# Side-chain swaps in a nanobody against a conjugal transfer protein

The starting design was a nanobody set against a conjugal transfer protein from an Anaerolineae bacterium, possibly just one domain of it. Every structure and outcome here came from a prediction model, and none was measured in a lab.

Target: MYSTKCSSCSQPITLKTEEIREAVAEAEAQNFTHYQMPCPKCRRPVKIPVKLLKLKLPRQTSEPASEPGSESK

Starting nanobody: QVQLQESGGGLVQPGGSLRLSCAASGSISRNAAMGWYRQTPGNQRELVATIFATGSTRYADSLKGRFTISRENAENTVYLQMNSLKPEDTAIYYCKYMWVDHHGILESYWGQGTQVTVSS

Computed backbone of the complex, before any changes:
């Protein structure tokens, strides 16, 4: 899991591993440096550095060739 | 808990326009962001556009200027206006609904997809 705070209102928010995996796949496919998600309090976009999300993935280097995004098909 | 119903896909000639719709129902949240993604055979799903409850938007850089996402404020319905369509825009377009639950955890839901085909 990855936990952070909304930069606008400090509301705590959490991403589970599956959401982290999807966010990294989306960002890598489009060369985004930040993932965006809604804040539950102020509803503004919360911007999360993709490199921080990558650090929270529990996978080993022997992961199957499937990309995280292909799981959601 | 959230059901998504997509519509508006179809066949269109190059240079044409289409408007996609996605309606969310069930356990609806005012904090939700909604968006459109697309996927072609053999490729991963890519972002087209996202709109947040505040009206803030994000677009894929390559699609900027041709596609417009909009949202009905009183409804959980989003639209994707696609103009100046090219054969490269041929894909299955998926609606995504993402929100943060009462535990502070991000949840996502996906539609079934609607086919858009741009061919002369």
């Amino acid at each position: 899991m990855y936990s952070t705070k909304c930069s606008s209102c400090s509301q705590p928010i959490t991403l589970k591993t599956e959401e982290i995996r999807e966010a990294v796949a989306e960002a890598e496919a489009q060369n985004f440096t930040h993932y965006q998600m809604p804040c539950p309090k102020c509803r503004r976009p919360v911007k999360i550095p993709v490199k921080l999300l990558k650090l929270k993935l529990p996978r080993q280097t022997s992961e199957p060739a499937s990309e995280p995004g292909s799981e959601s098909k | 808990q959230v059901q998504l119903q997509e519509s508006g896909g179809g066949l269109v000639q190059p240079g044409g326009s289409l408007r996609l719709s996605c309606a969310a129902s069930g356990s609806i949240s005012r904090n939700a962001a909604m968006g459109w993604y697309r996927q072609t055979p053999g490729n991963q799903r890519e972002l087209v556009a996202t709109i947040f409850a505040t009206g803030s938007t994000r677009y894929a850089d390559s699609l900027k200027g041709r596609f417009t996402i909009s949202r009905e404020n009183a409804e959980n319905t989003v639209y994707l206006q696609m103009n100046s369509l090219k054969p490269e825009d041929t894909a299955i377009y998926y609606c995504k609904y993402m929100w943060v639950d009462h535990h502070g955890i991000l949840e996502s839901y996906w539609g079934q997809g609607t086919q858009v085909t741009v061919s002369s």

Numbering runs sequentially along each chain, without an antibody scheme. The nanobody's CDR1 and CDR2 lay over the target's Q36 to P45. CDR3 made backbone hydrogen bonds with the target's strand at T14, while the framework leaned on the helix carrying target E26 and Q30. Each round was compared with the parent, meaning the best design up to that point.

## Round 1: T54D

The binder's T54, in CDR2, rested against target R43 and R44. Swapping it for aspartate gave a predicted gain, and this became the parent.

D54 kept that packing and added a backbone-to-backbone hydrogen bond with R43. A negative charge plausibly suited these arginines, although no salt bridge appeared.

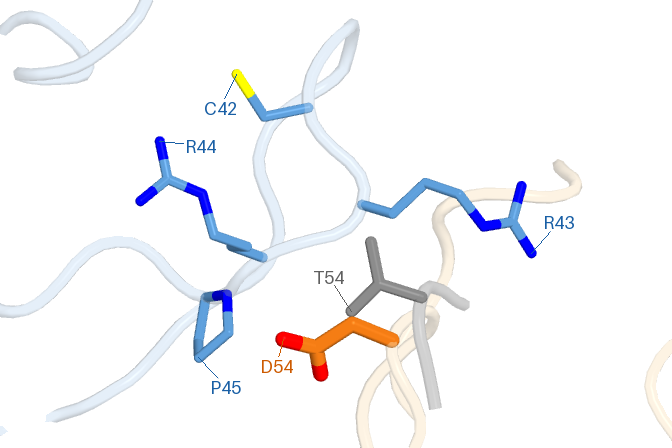
T54D by target C42 to P45, with the old side chain gray, the new one orange and target residues blue. Dashes in these pictures mark polar contacts in a single prediction; a bond that most other predictions lack is treated as absent in the text.

## Round 2: A33I and F52M

In CDR1, A33 touched target P38, while F52 in CDR2 lay against target Q36, M37 and P45. The double swap was much less likely to bind, by the model, and was dropped.

The pose shifted, leaving both new side chains on P38 alone. Losing the broad aromatic face may have hurt, but either swap could have been responsible.

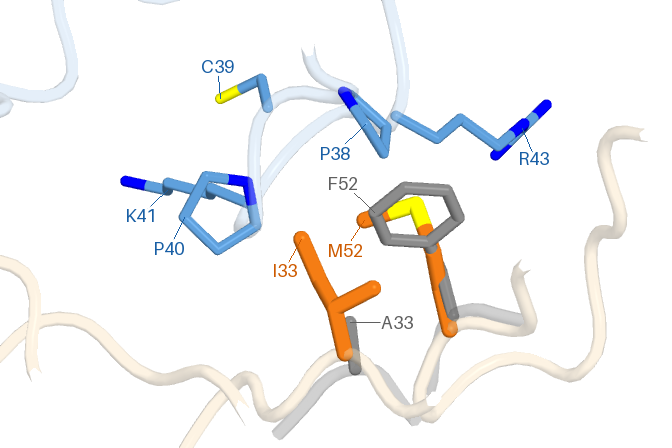
A33I and F52M by target P38 to K41 and R43, with the parent overlaid on the variant's pose.

## Round 3: N31R

N31 in CDR1 hydrogen-bonded to the backbone of target P40 and K41. With arginine there, the prediction was essentially unchanged, so N31 stayed.

R31 kept the K41 bond and packed against target P40 and R43. The added packing may have offset the missing P40 bond.

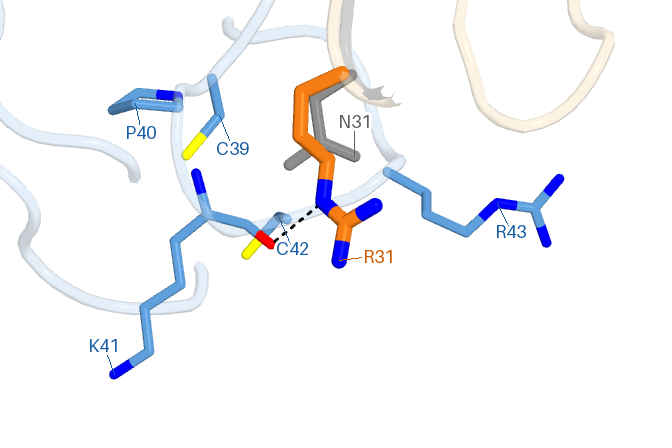
N31R beside target C39 to R43.

## Round 4: R58M

CDR2's R58 lay along target F32 and Q36 and hydrogen-bonded to the backbone of target H34. The methionine variant was predicted to bind more weakly and was not kept.

M58 preserved the packing but lost the hydrogen bond. Methionine can mimic arginine's greasy stem but not its polar tip, which was the likely problem.

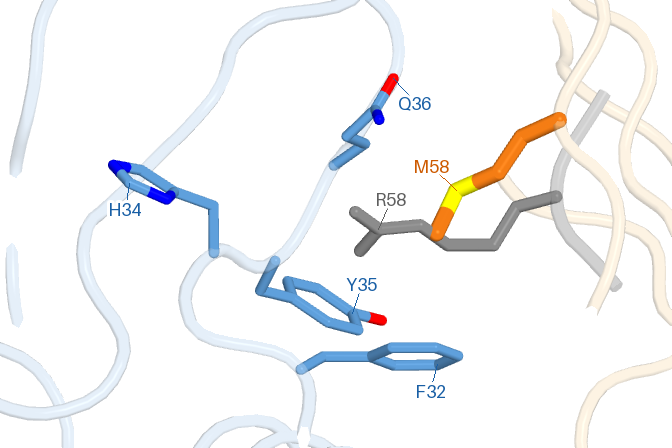
R58M beside target F32, H34, Y35 and Q36.

## Round 5: R30S and A33I

The binder's R30, in CDR1, sat near the like-charged target R43, and A33 touched target P38. Swapping both brought a large predicted loss, and the parent stood.

S30 found no stable partner, I33 only grazed P38, and binder D54 came away from target R44. Any relief from charge repulsion apparently fell short of the cost.

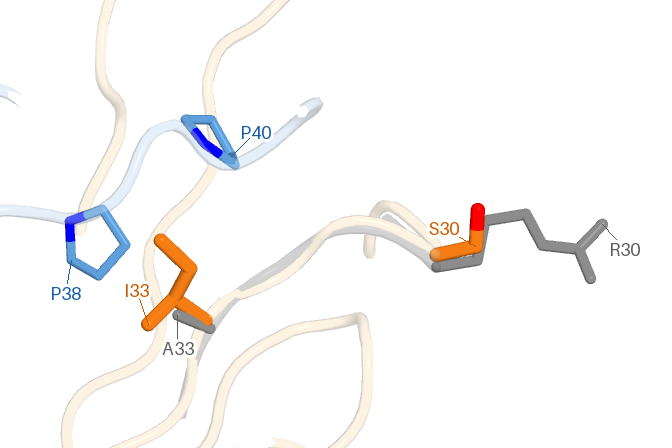
R30S and A33I by target P38 and P40, with the parent overlaid on the variant's pose.

## Round 6: A33I

Here the alanine on target P38 became isoleucine with no other change. The result was a predicted loss, so alanine remained.

I33 reached target M37 as well as P38, but binder F52 lost M37 and binder D54 stopped packing on target R43. The branched side chain may have crowded CDR2. The loss was smaller than in rounds 2 and 5, suggesting that F52M and R30S had added costs, at least alongside I33.

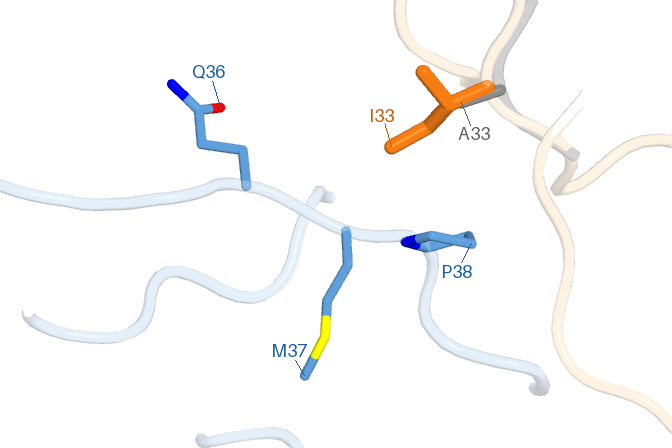
A33I beside target Q36, M37 and P38.

## Round 7: L106T

L106 in CDR3 made a backbone hydrogen bond with target T14 and nestled among target L15, E19, M37 and P38. Threonine made the design far less likely to bind, by the model, and was rejected.

The model could no longer place the nanobody with confidence. Leucine probably served as a hydrophobic anchor that a short, polar side chain could not replace.

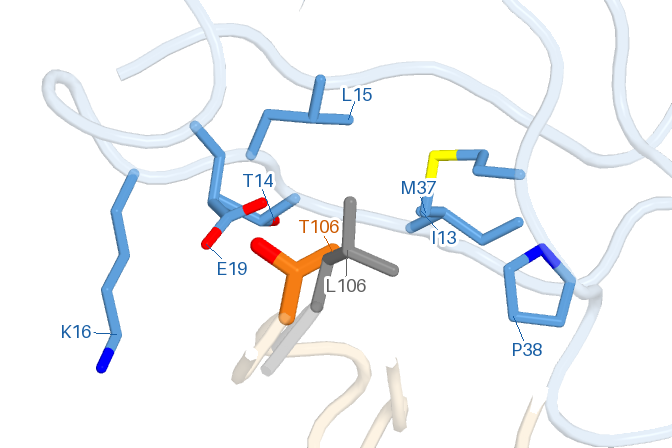
L106T among target I13 to K16, E19, M37 and P38.

## Round 8: E107R

In the parent, CDR3's E107 only brushed target K16. The charge-reversed variant was predicted to bind more tightly and became the new parent.

R107 sat near the like-charged K16, which does not explain a gain. Elsewhere, binder N31 added a hydrogen bond to the backbone of target C42, and binder R30 no longer sat close to target R43, so the benefit may have been indirect.

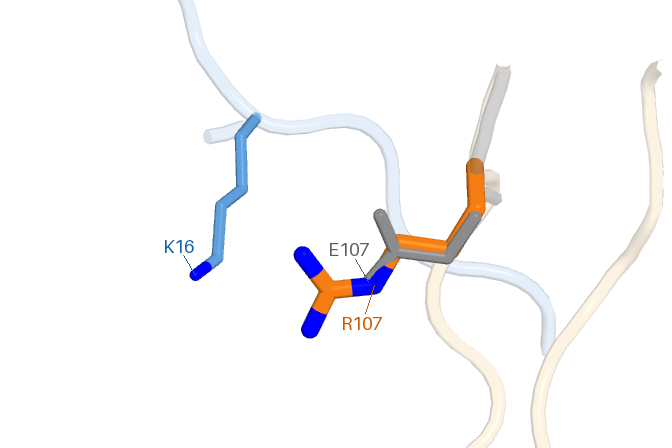
E107R beside target K16.

## Round 9: A33L

A33, still on target P38, was swapped for leucine. This variant was less likely to bind, by the model, and was set aside.

L33 touched only P38, and binder F52 picked up that proline too. The contacts offer no clear reason for the loss.

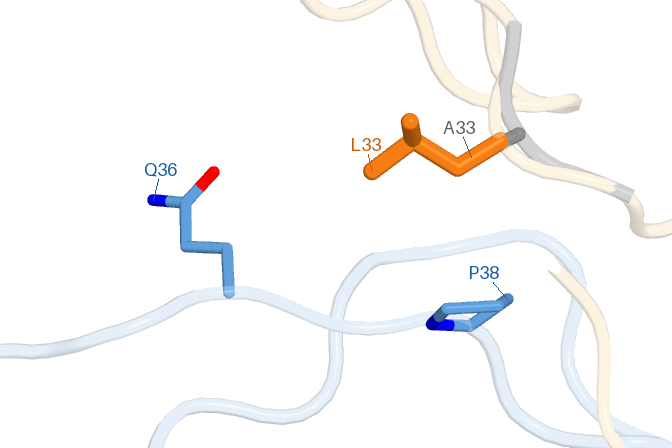
A33L beside target Q36 and P38.

## Round 10: A33W and Y59N

A33 rested on target P38, and CDR2's Y59 made only glancing contact with target F32. Together the swaps gave a predicted gain, and both were carried forward.

W33 covered target M37 and P38, while N59 remained marginal. The pose shifted and engaged the target's C-terminal tail, with framework Q1 on target E71 and framework R45 bonding to the backbone of target S66. A flat indole may suit the methionine and proline surface better than isoleucine or leucine did, but neither swap was tested alone.

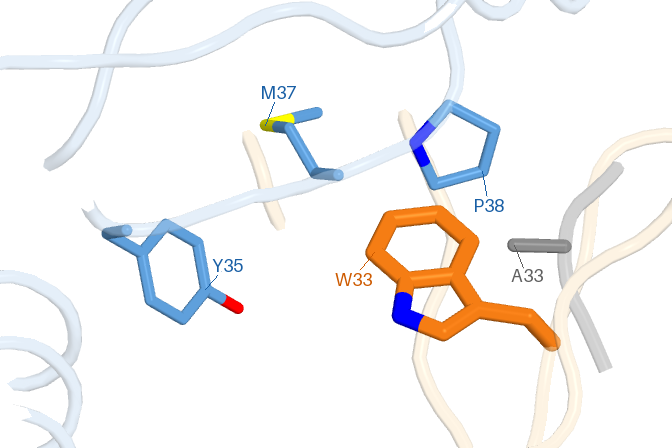
A33W beside target Y35, M37 and P38.

## Round 11: W33Y

The binder's W33, lying across target M37 and P38, became tyrosine. The predicted loss was large, and tryptophan stayed.

Y33 kept that packing and hydrogen-bonded to target Y35, yet the pose moved and contacts with target S66, P68 and E71 disappeared. Tryptophan's particular shape seemed to support the parent's orientation in a way this smaller ring could not.

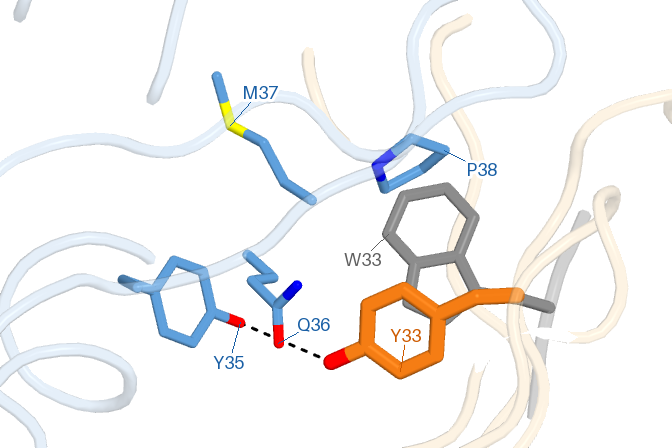
W33Y beside target Y35 to P38.

## Round 12: R58M

In this parent, binder R58 packed on target F32 and bonded to the backbone of target H34. Methionine was predicted to bind much more weakly, so arginine was retained.

M58 held F32 but again lacked the hydrogen bond. Binder L47 also lost F32, and binder F52 lost target Q36. Losing the same bond in both backgrounds suggests that the polar tip helped secure this edge.

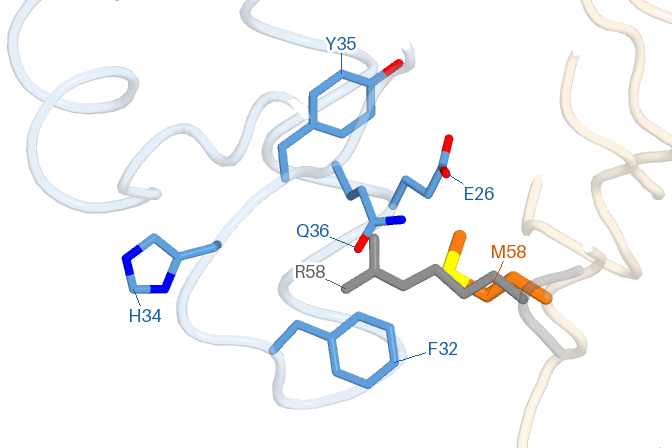
R58M beside target E26, F32 and H34 to Q36.

## Round 13: V100T and I105A

Within CDR3, V100 touched target P40 and I105 lay against target K16. The pair produced a large predicted loss and was discarded.

T100 still met P40, but A105 left K16 and only skimmed target T14. Binder S108 also lost its hydrogen bond to target E19. Less hydrophobic packing may have loosened the loop, though the swaps' effects cannot be separated.

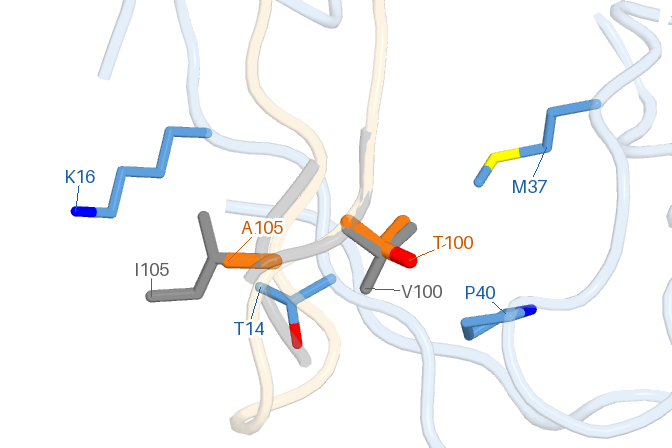
V100T and I105A by target T14, K16, M37 and P40.

## Round 14: S108R

CDR3's S108 hydrogen-bonded to target E19 and, through its backbone, to target S72. With arginine, the design was far less likely to bind, by the model, and the parent was kept.

No reliable pose emerged. Despite the nearby glutamates, there was probably too little room for such a long side chain.

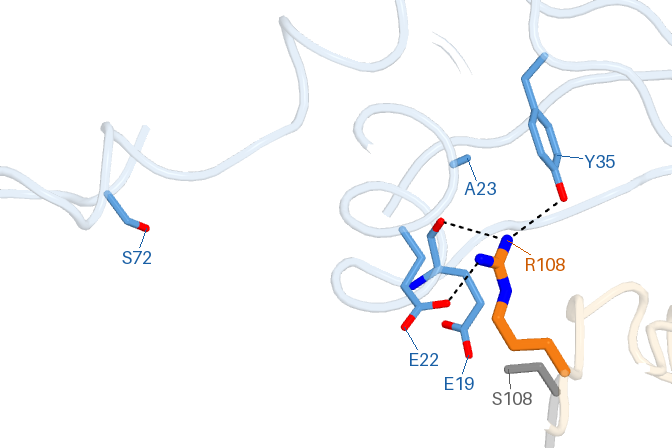
S108R among target E19, E22, A23, Y35 and S72.

## Round 15: I105Y and S108N

The binder's I105 packed on target K16, and its S108 linked target E19 and S72. This combination was predicted to bind more weakly and went no further.

Y105 spread over target M1, T14 and K16, but N108 lost the serine's hydrogen bonds, and several tail contacts vanished. That fits a tight site at 108, although the tyrosine may have contributed.

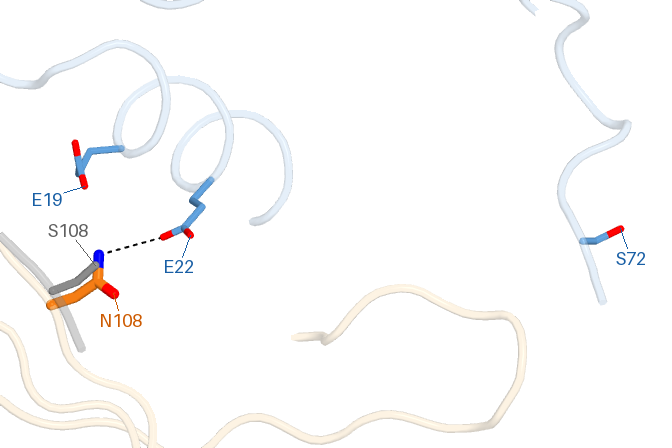
S108N beside target E19, E22 and S72.

## Round 16: R107L

By now, binder R107 packed against and formed a salt bridge with target E71, and bonded to the backbone of target S72. Leucine brought a predicted loss and was not adopted.

L107 merely grazed target E19, and the framework let go of target S66, P68 and E71. In this pose, arginine's charged tip probably helped hold the tail.

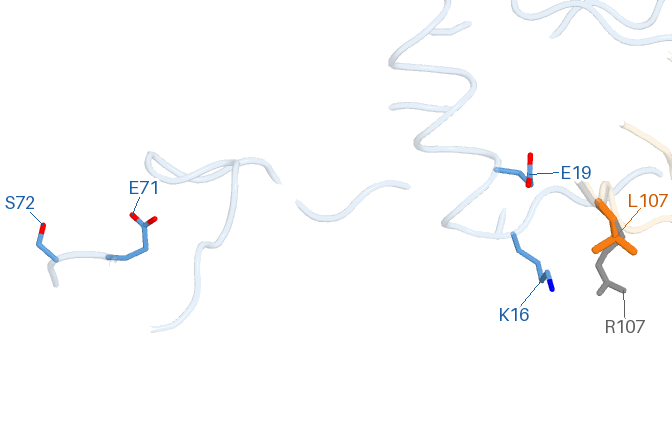
R107L among target K16, E19, E71 and S72.

## Round 17: W33I and R58W

The binder's W33 covered target M37 and P38, while its R58 engaged target F32 and H34. Swapping both left the design much less likely to bind, by the model, and neither was kept.

The model found no convincing placement. Both positions had been sensitive individually, so either could account for this.

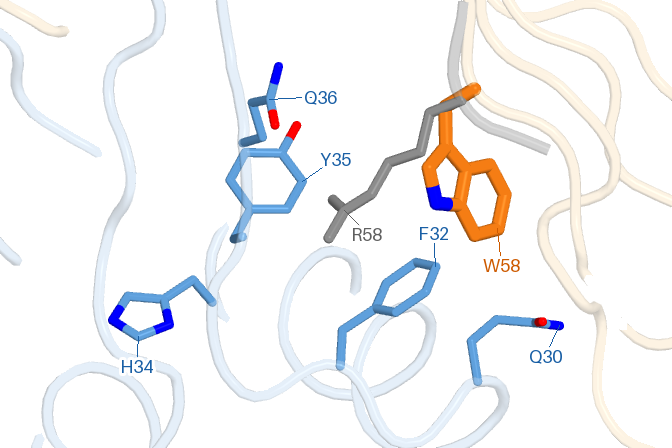
R58W by target Q30, F32 and H34 to Q36, with the variant overlaid on the parent's pose.

## Round 18: R107V and Y109S

Binder R107 held target E71 and S72. Nearby in CDR3, Y109 lay along target G69 to E71 and bonded to G69's backbone. A large predicted loss followed, leaving the parent in place.

V107 hardly reached target E19, and S109 had no lasting contact. Both swaps removed side chains that gripped the tail, which likely explains the outcome without apportioning it.

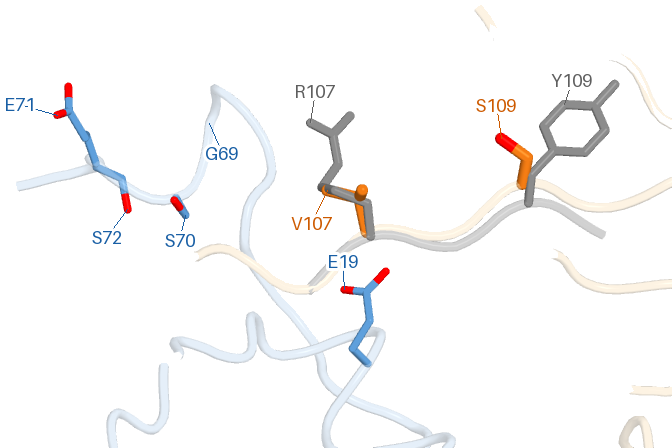
R107V and Y109S by target E19 and G69 to S72.

## Round 19: R107E

Binder R107, paired with target E71 and S72, was returned to the original glutamate. This variant was predicted to bind much more weakly, so R107 stayed.

E107 formed a salt bridge with target K16, but the framework's tail contacts were lost again. Glutamate would repel target E71, a plausible reason it fared worse than neutral leucine.

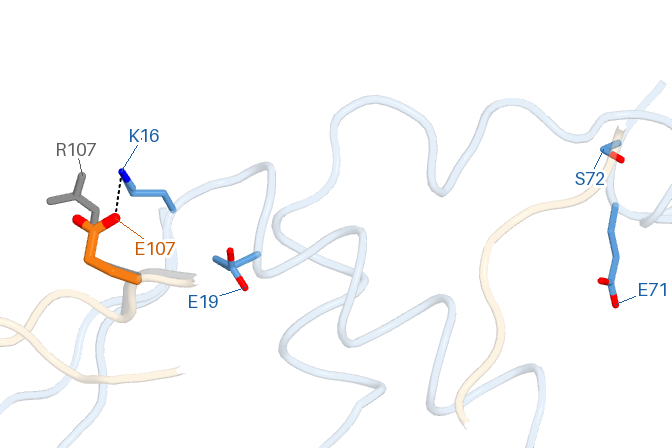
R107E among target K16, E19, E71 and S72.

## The best design

The best design came from round 10 and carried A33W, T54D, Y59N and E107R. It was a large predicted gain over the start, with a confidently modelled interface.

Final nanobody: QVQLQESGGGLVQPGGSLRLSCAASGSISRNAWMGWYRQTPGNQRELVATIFADGSTRNADSLKGRFTISRENAENTVYLQMNSLKPEDTAIYYCKYMWVDHHGILRSYWGQGTQVTVSS

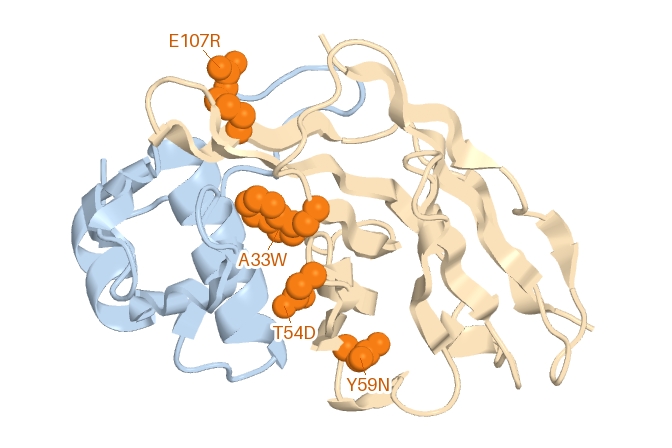
The final complex, with the target pale blue, the binder pale orange and side chains changed from the start as orange spheres.

## What this target wants

The predictions favored a hydrophobic core with precisely placed polar contacts around it. Binder L106 belonged against target L15 and M37, with CDR3's backbone bonded to target T14. Tryptophan at binder 33 suited target M37 and P38, flanked by binder F52. Binder 58 favored arginine, able both to pack on target F32 and to bond to the backbone of target H34.

Toward the acidic helix and tail, the model preferred a small serine at binder 108 for target E19 and arginine at 107 for target E71. Binder Y109 and W110 also lined the tail, though such a terminal segment may be flexible in solution. Aspartate at binder 54 helped early but had no steady contact in the final pose.

The predictions argued against isoleucine, leucine or tyrosine at binder 33, methionine at 58, threonine at 106, bulk at 108, and leucine or glutamate at 107. A new local contact often came with a predicted loss when other parts of the interface slipped.